Interviewer: The target is the FAD assembly factor SdhE from Gammaproteobacteria: MSQDKYDLRKIKWRSRRGMRELDQLCDNYLENYFEKAPDEEKDLYLSLLDMQDPELYALLMHKAPYPNEAIKALVLKMNPHLLED

The starting binder is a nanobody, numbered sequentially along its chain: QVQLQESGGGLVQAGGSLRLSCKASGIPIRLLLVTWYRQAPGKERELVALISRDGRISTVDSVKGRFTISRDNVQNTVYLEMNNLKPEDTAVYYCNAFSSSTLPAYWGQGTQVTVSS

Predicted starting complex, target first:
Amino acid sequence: MSQDKYDLRKIKWRSRRGMRELDQLCDNYLENYFEKAPDEEKDLYLSLLDMQDPELYALLMHKAPYPNEAIKALVLKMNPHLLED
Amino acid sequence: QVQLQESGGGLVQAGGSLRLSCKASGIPIRLLLVTWYRQAPGKERELVALISRDGRISTVDSVKGRFTISRDNVQNTVYLEMNNLKPEDTAVYYCNAFSSSTLPAYWGQGTQVTVSS
């Protein structure tokens, strides 16, 4: 059902940013969370992939404010080191 | 300046329907990830539905099959069509919009939806 909606090969391709820090965070999410996630979380992740690398880096490292509570929850899954603050 | 304005809330009996609007000004809505949230009294704000820039839509399980989100780029508006409403849907509904190139996000003022039994 949800896997038919999501082309995992295309998503993995979009997730490769070429920047080590972003690639590590995206790989962690794809490996551990994406396939189990509800569709709304998957769609939020895909929306983050539309960001340019500097803005995505700032968000994932919490150098920019969270746009909403759902994106905050997603960022914390992608970068669990933020929980150690 | 960017603004979002919600409208379409009101009082409706259980089983009824409402259509909420989130009208953007100052930026084309096609550039925005738009999410609908709701907040019932004494509860945390919760995600309801979203539409991404590329038109991908999702609704959370509690409203799936009852709520539909859509976008009209000509009217610069996102709609939340709510059918088969239940008392537990009673809340203030807010739209949130976020551009991939702009932070912080934008919030509307909210519109009250009240579903009586």
């Amino acid at each position: 059902m949800s896997q038919d909606k999501y082309d995992l090969r295309k998503i993995k391709w979009r997730s490769r940013r070429g920047m080590r820090e972003l690639d590590q965070l995206c790989d962690n999410y794809l490996e551990n969370y994406f396939e189990k996630a509800p569709d709304e979380e998957k769609d939020l992740y895909l929306s983050l992939l539309d960001m340019q690398d500097p803005e995505l880096y700032a968000l994932l490292m919490h150098k920019a404010p969270y746009p909403n509570e759902a994106i905050k929850a997603l960022v914390l899954k992608m970068n669990p080191h933020l929980l150690e603050d | 300046q960017v603004q979002l304005q919600e409208s379409g809330g009101g009082l409706v009996q259980a089983g009824g329907s409402l259509r909420l609007s989130c009208k953007a000004s100052g930026i084309p809505i096609r550039l925005l990830l738009v999410t609908w949230y709701r907040q019932a009294p004494g509860k945390e704000r919760e995600l309801v539905a979203l539409i991404s820039r590329d038109g991908r839509i999702s609704t959370v399980d509690s409203v799936k099959g009852r709520f539909t989100i859509s976008r009209d780029n000509v009217q610069n508006t996102v709609y939340l069509e709510m059918n088969n409403l239940k008392p537990e849907d009673t809340a203030v509904y807010y739209c949130n919009a976020f551009s991939s190139s702009t932070l912080p996000a934008y919030w509307g003022q909210g519109t009250q939806v009240t579903v009586s039994s």

Designer: Every structure and binding outcome here comes from computation rather than measurement.

Interviewer: How does binding shift, if at all, with L33N and A105I?

Designer: It is predicted to shift downward. In CDR1, binder Leu33 rests against target Ser47, and asparagine trades that packing for a hydrogen bond. In CDR3, Ile105 keeps alanine's contact with target Pro67 and adds Pro65. However, binder Tyr37 loses its hydrogen bond to the backbone of target Glu69, binder Phe98 leaves target Met51, and binder Asp54 nears the similarly charged target Asp50. Those costs may outweigh the gains.

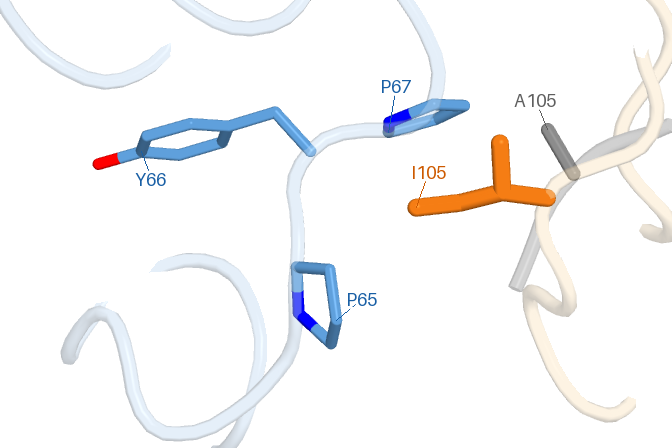
A105I beside target Pro65 and Pro67, with the old side chain gray, the new one orange and target residues blue. These views use one predicted model apiece and draw its polar contacts as dashes; the text goes by what most predictions agree on, which may be fewer bonds.

Interviewer: Is the candidate with L50H and R56A worse at binding than the running best, still the starting design?

Designer: Yes, it is predicted to be far worse. Both changes lie in CDR2. Binder Leu50 sits against target Glu40, Asp43 and Leu44, and histidine gives up Glu40 while hydrogen bonding to target Ser47. Trimming binder Arg56 removes its packing with target Asp43 and Leu46. Binder Asp54 and Asp61 also approach target Asp50 and Glu40, respectively, so repulsion may compound the losses.

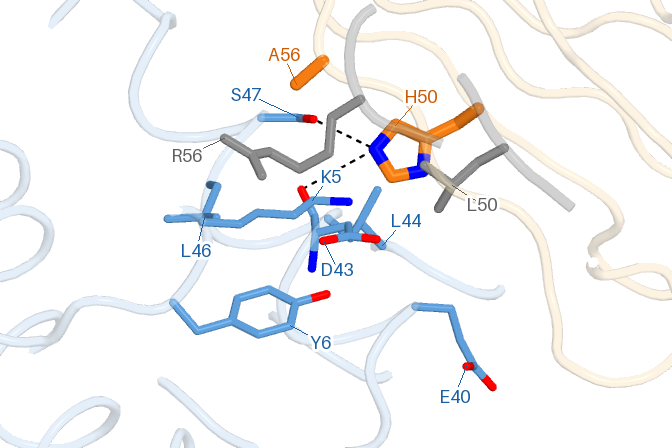
L50H and R56A, with target residues including Glu40, Asp43, Leu44, Leu46 and Ser47.

Interviewer: Judge T35Y with N96L: does binding drop?

Designer: Yes, predicted binding drops sharply, and the binder cannot be placed reliably. Binder Thr35 in CDR1 only grazes target Asn68, but Asn96 in CDR3 hydrogen bonds to that residue and to the backbone of target Pro67. Leucine's side chain cannot make those bonds, and tyrosine may crowd the site. Either could be responsible.

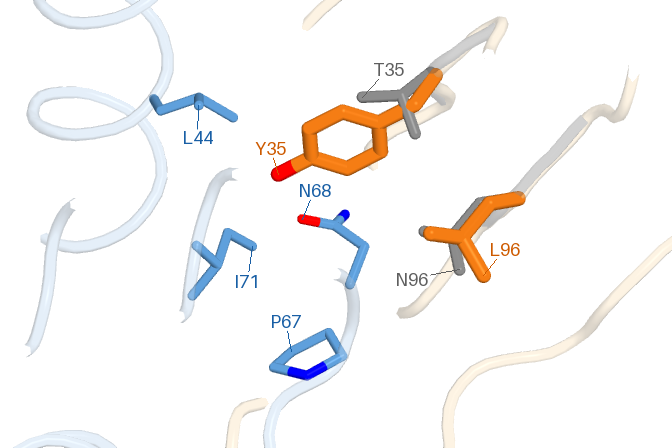
T35Y and N96L laid onto the earlier design's pose, near target Leu44, Pro67, Asn68 and Ile71.

Interviewer: Would S100I bind better or worse than the running best?

Designer: Better, by prediction, and it is carried forward. In CDR3, binder Ser100 packs only against target Met51, whereas isoleucine spans Ser47, Asp50 and Met51. The larger nonpolar side chain probably covers the methionine and its surroundings more fully. Binder Leu33 also picks up target Leu44, although the backbone of binder Ile57 loses a hydrogen bond to target Lys5.

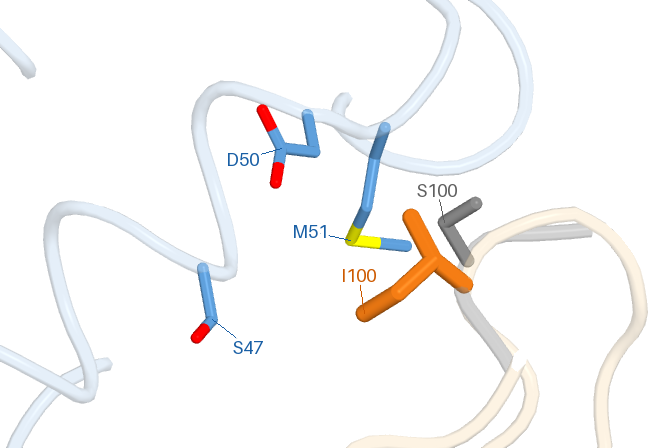
S100I with target Ser47, Asp50 and Met51.

Interviewer: True or false: L33R with I100F would outperform the running best.

Designer: False, it is expected to underperform badly, with no dependable binding arrangement. Arginine puts a charge where binder Leu33 meets the nonpolar target Leu44, and a rigid phenyl ring may not fit where binder Ile100 meets target Met51. Their effects cannot be separated here.

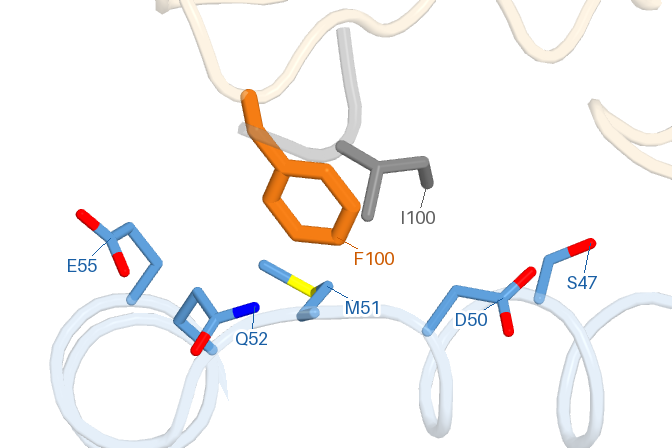
I100F laid onto the earlier design's pose, with target residues including Ser47, Asp50 and Met51.

Interviewer: Sort R53P with S101R into one of three bins: stronger binder, weaker binder or no change.

Designer: Weaker binder, as modelled. Binder position 53 in CDR2 has no lasting target contact either way, and position 101 in CDR3 only brushes target Glu55, even as arginine. Binder Asp54 again approaches target Asp50. Proline might reshape the loop and cause that unfavorable pairing, but direct contacts explain little.

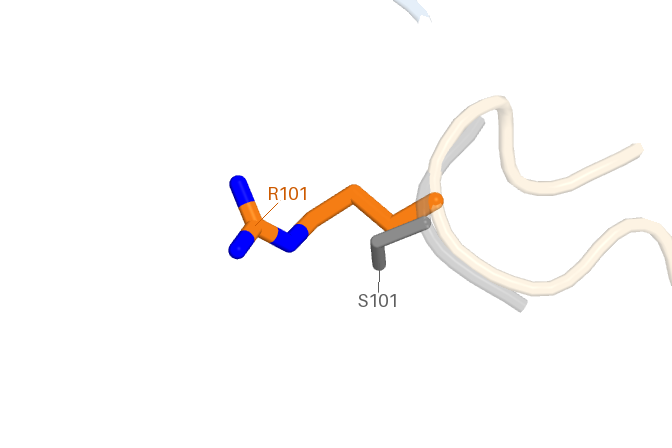
S101R, with no target residue close enough to be drawn.

Interviewer: Can you tell me how binding shifts with L50H and I57K?

Designer: It shifts far downward in the prediction. Binder His50 contacts target Asp43 and Leu44 in place of leucine's Glu40 and Leu44, while Lys57 in CDR2 hardly reaches the target. Binder Arg56 loses its packing against target Asp43, binder Ser58 gains some there, and binder Asp54 nears target Asp50. Both His50 candidates fare poorly, suggesting that a polar ring suits this spot less than leucine, though neither isolates it.

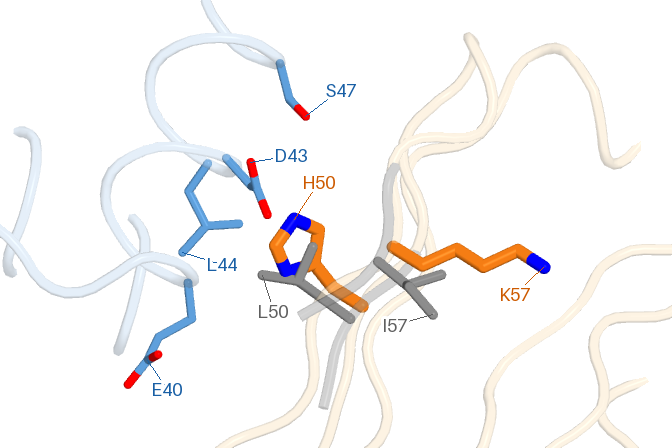
L50H and I57K with target Glu40, Asp43, Leu44 and Ser47.

Interviewer: Is T59K worse at binding than the running best?

Designer: Yes, it is computed to be worse. Binder Thr59 in CDR2 skims target Glu40, and lysine does no more, forming no salt bridge despite the opposite charges. The contacts do not explain the decline.

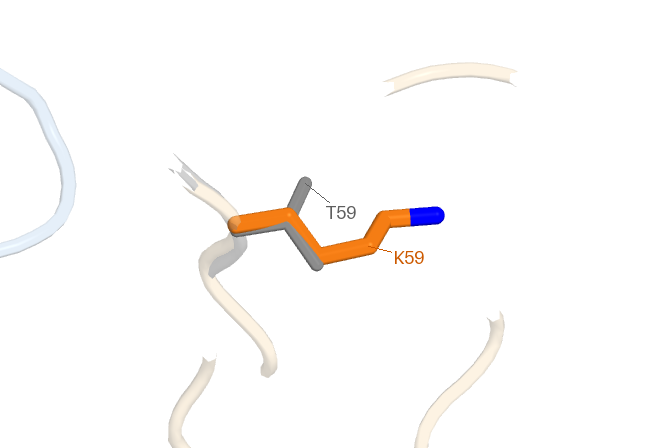
T59K, with no target residue within drawing range.

Interviewer: Judge R56N with S58R: does binding drop?

Designer: Yes, it drops steeply in the prediction, leaving the binder's placement uncertain. In the running best, both CDR2 residues hold target Asp43, Arg56 through a salt bridge and Ser58 through a hydrogen bond. Asparagine lacks the charge for that bridge, and arginine may be too large for serine's place against target Glu40.

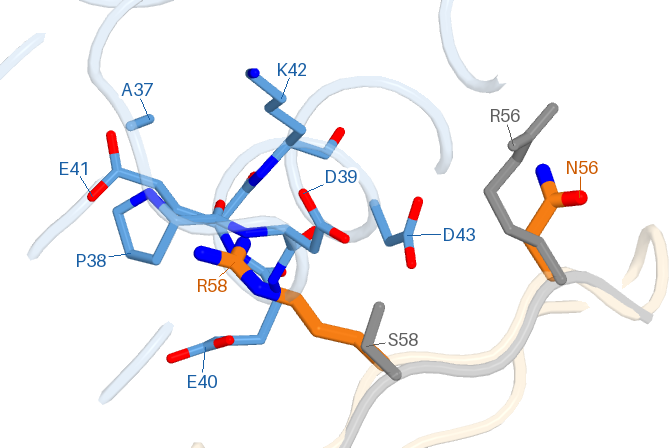
S58R and R56N laid onto the earlier design's pose, with target residues including Asp39, Glu40 and Asp43.

Interviewer: Would N96W with L103V bind better or worse than the running best?

Designer: Much worse, the prediction says, and no trustworthy complex emerges. In CDR3, binder Leu103 has only glancing contact with target Met51, Glu55 and Ala64. The likelier cause is bulky tryptophan disrupting the hydrogen bonds from binder Asn96 to target Pro67 and Asn68, although valine could contribute.

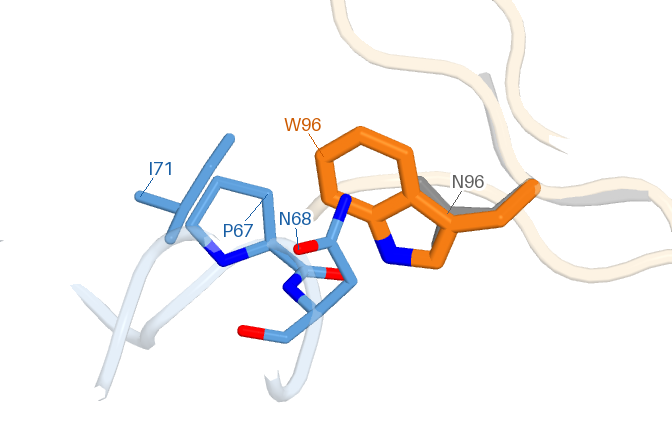
N96W laid onto the earlier design's pose, beside target Pro67, Asn68 and Ile71.

Interviewer: True or false: I57A with S101R would outperform the running best.

Designer: False, the two are predicted to roughly tie, so the running best stays. Before and after, binder position 57 grazes target Lys5 and Asp43, and position 101 grazes target Glu55. Binder Ser58 gains target Asp39 while binder Leu33 loses target Leu44. Arg101 seems tolerated here, hinting that proline was the difficulty when S101R came with R53P.

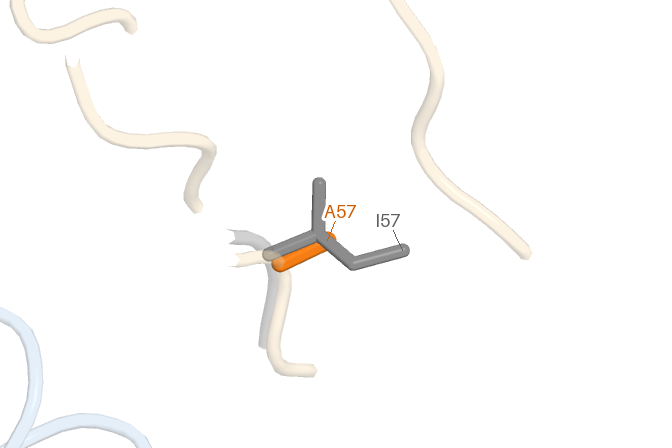
I57A, with no target residue near enough to show.

Interviewer: Which bin takes S52I with I57T: stronger binder, weaker binder or no change?

Designer: Stronger binder, as predicted, and both changes join S100I in the running best. In CDR2, binder Ser52 scarcely meets target Ser47, but isoleucine settles against target Asp43 and Leu46. Binder Leu50 adds packing with target Asp43, and binder Ser58 with target Asp39. Binder Thr57 remains as peripheral as isoleucine, so the added nonpolar surface at 52 is the more plausible cause, though it is never tried alone.

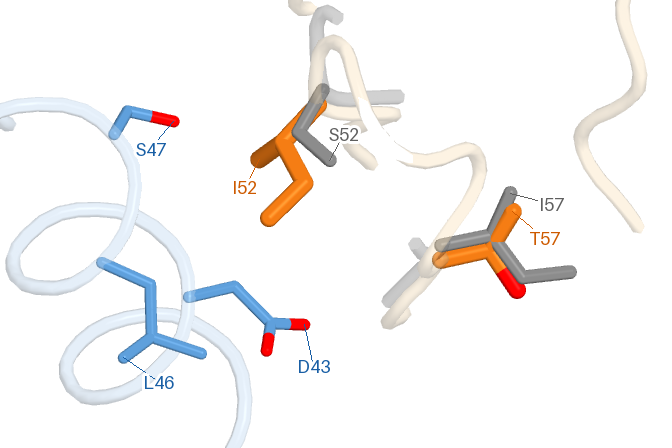
S52I and I57T with target Asp43, Leu46 and Ser47.

Interviewer: How does binding shift, if at all, with L50V and I100D?

Designer: Modelled binding shifts a long way down, with no reliable fit to inspect. Valine is shorter than binder Leu50 and may not span target Glu40, Asp43 and Leu44. Aspartate replaces binder Ile100 with a negative charge beside target Asp50 and Met51, which could both repel the acid and sacrifice nonpolar packing.

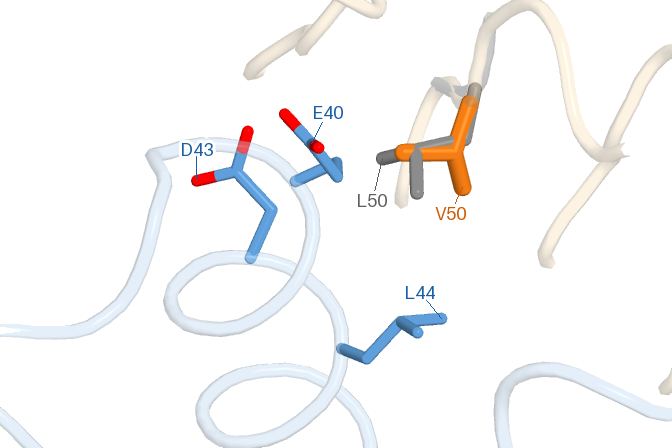
L50V laid onto the earlier design's pose, facing target Glu40, Asp43 and Leu44.

Interviewer: Is L50Y with S58R worse at binding than the running best?

Designer: Yes, far worse by prediction, and the binder's orientation is unresolved. Binder Leu50 and Ser58 press against the same target helix, sharing Glu40 and Asp43. Enlarging both probably overfills that space, and it removes the serine hydroxyl that bonds to target Asp43.

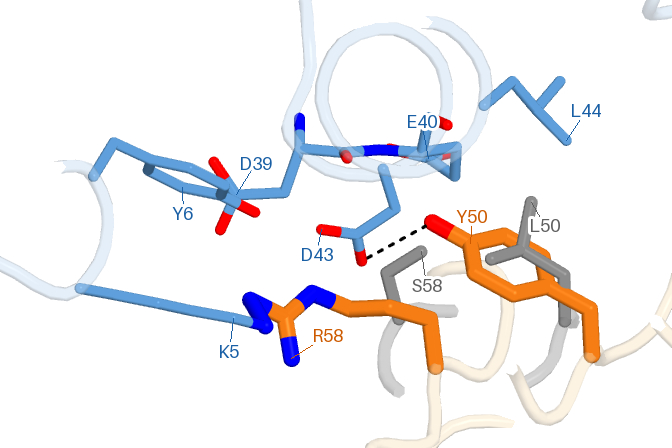
S58R and L50Y, with target residues including Asp39, Glu40, Asp43 and Leu44.

Interviewer: Judge S58K with F98V: does binding drop?

Designer: Yes, computed binding drops heavily, without a credible docked structure. Lysine complements the acidic target Asp39, Glu40 and Asp43 in charge, but may not fit where binder Ser58 does. In CDR3, valine removes the ring that binder Phe98 lays against target Met51, Pro67 and Ile71, probably leaving that hydrophobic patch underfilled.

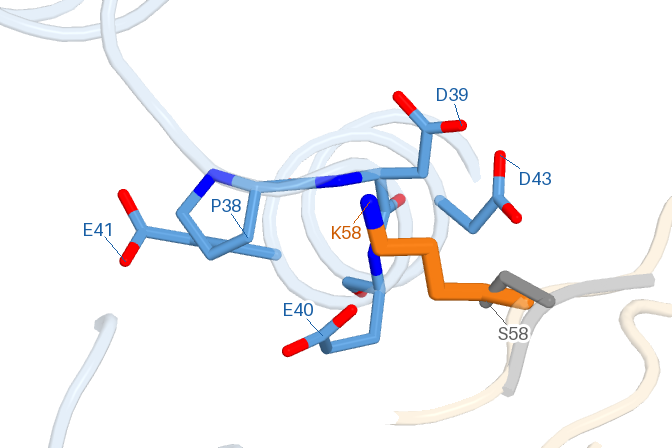
S58K laid onto the earlier design's pose, with target residues including Asp39, Glu40 and Asp43.

Interviewer: Would L50Y with S58K bind better or worse than the running best?

Designer: Far worse is the prediction, again with no settled placement. Lysine in place of arginine does not rescue the pairing with binder Tyr50. The snug fit of binder Leu50 and Ser58 around target Glu40 and Asp43 seems to matter more than added positive charge, though position 58 has not been changed alone.

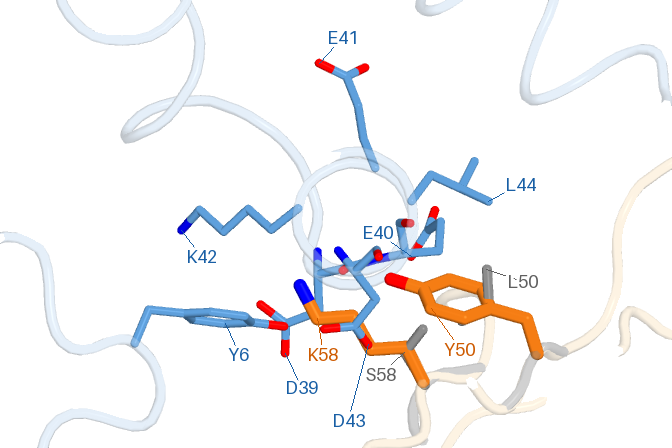
L50Y and S58K laid onto the earlier design's pose, with target residues including Glu40, Asp43 and Leu44.

Interviewer: True or false: I29V with F98W would outperform the running best.

Designer: True, it is predicted to outperform it, and both changes are kept. Binder Trp98 retains phenylalanine's contacts with target Met51, Pro67 and Ile71 and extends to Leu48 and Leu59. Nearby, binder Thr102 gains target Glu55 and Ala64, and binder Pro104 gains target Pro65, while binder Ile100 lets go of target Asp50. Position 29 in CDR1 makes no consistent target contact as either residue, so the likely explanation, though not an isolated one, is that the larger ring fills the hydrophobic patch better.

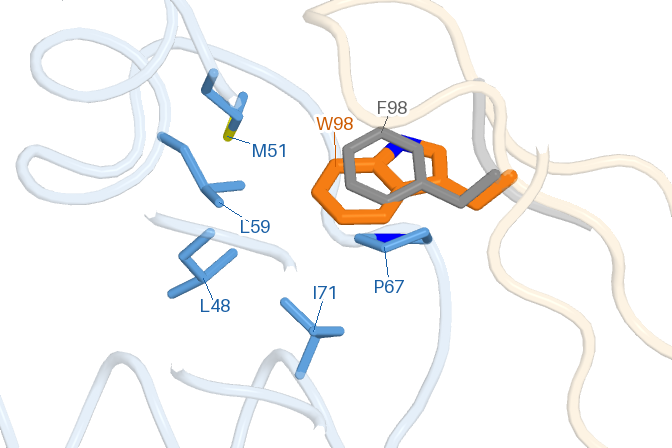
F98W among target Leu48, Met51, Leu59, Pro67 and Ile71.

Interviewer: Sort T57I: stronger binder, weaker binder or no change?

Designer: Essentially no change in predicted binding, so binder Thr57 stays. Threonine lightly brushes target Lys5 and Asp43, and isoleucine brushes only Asp43. Since undoing I57T matters so little, the earlier gain from that pair probably belongs to S52I.

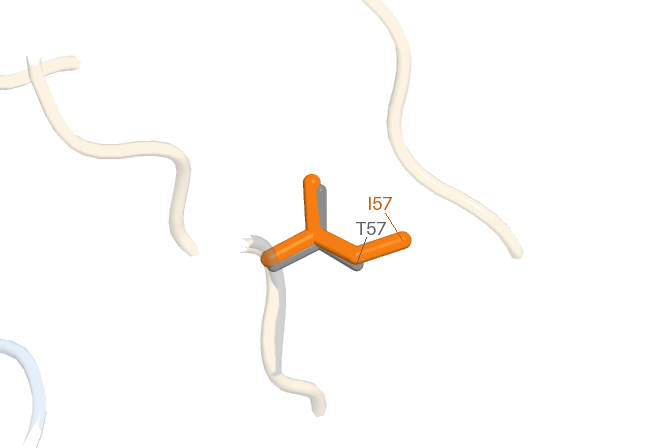
T57I, with no target residue close enough to appear.

Interviewer: Can you tell me how binding shifts with L50F and S101Q?

Designer: It is predicted to shift sharply downward, and the complex is too uncertain to read. Binder Ser101 only skirts target Met51 and Glu55, so suspicion falls mainly on replacing binder Leu50. Phenylalanine is also hydrophobic, which suggests that shape matters against target Glu40, Asp43 and Leu44.

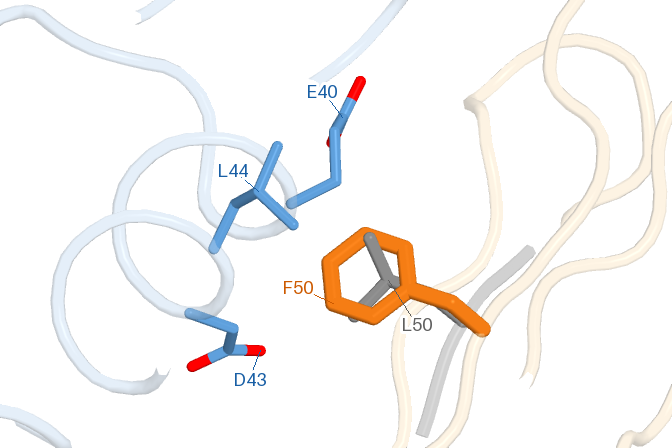
L50F with target Glu40, Asp43 and Leu44.

Interviewer: Which design is best overall?

Designer: The one carrying I29V, S52I, I57T, F98W and S100I. It is predicted to bind far better than the starting design, with a confidently modelled interface.

Its sequence is: QVQLQESGGGLVQAGGSLRLSCKASGIPVRLLLVTWYRQAPGKERELVALIIRDGRTSTVDSVKGRFTISRDNVQNTVYLEMNNLKPEDTAVYYCNAWSISTLPAYWGQGTQVTVSS

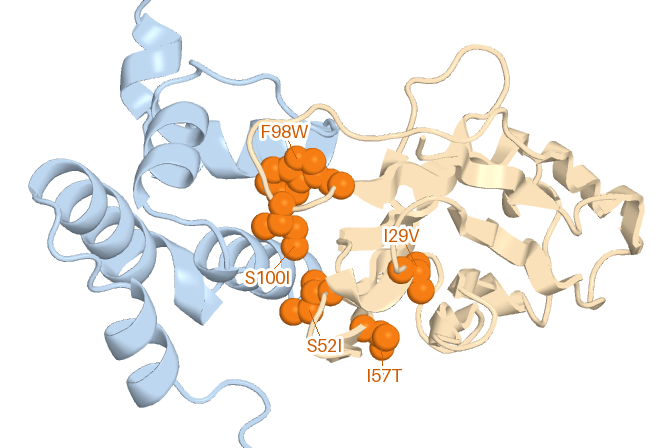
The whole final complex, with the target pale blue, the binder pale orange and side chains that differ from the start as orange spheres.

Interviewer: What does this target want from a binder?

Designer: The predictions favor fuller nonpolar packing where there is room. That means binder Ile100 against target Ser47 and Met51, binder Ile52 against target Asp43 and Leu46, and a large aromatic, binder Trp98, on the patch formed by target Leu48, Met51, Leu59, Pro67 and Ile71.

They also favor keeping the close-fitting residues. Along the target helix from Asp39 to Leu46, these are binder Leu50, the small hydrogen-bonding Ser58, and Arg56, which in the final design lies against target Tyr6 and Leu46 and bonds to the backbone of target Lys5. Binder Asn96 supplies hydrogen bonds to target Pro67 and Asn68. The framework contributes too, although no candidate varies these residues: binder Tyr37 and Trp107 meet target Asn68, binder Arg45 forms a salt bridge with target Glu69, and binder Leu47 and Val60 cover target Glu40.

The predictions disfavor candidates with a ring or a shorter side chain at binder position 50, a long basic residue at 58, a hydrophobic replacement at 96, a small residue at 98, or aspartate or phenylalanine at 100. The same goes for those that replace binder Leu33 with a polar residue, give up binder Arg56 or bring binder Asp54 toward target Asp50. These warnings all rest on paired changes. Although the target surface is acidic, no candidate that introduces lysine or arginine improves predicted binding, so the predictions favor matching its shape and preserving its hydrogen bonds over adding positive charge.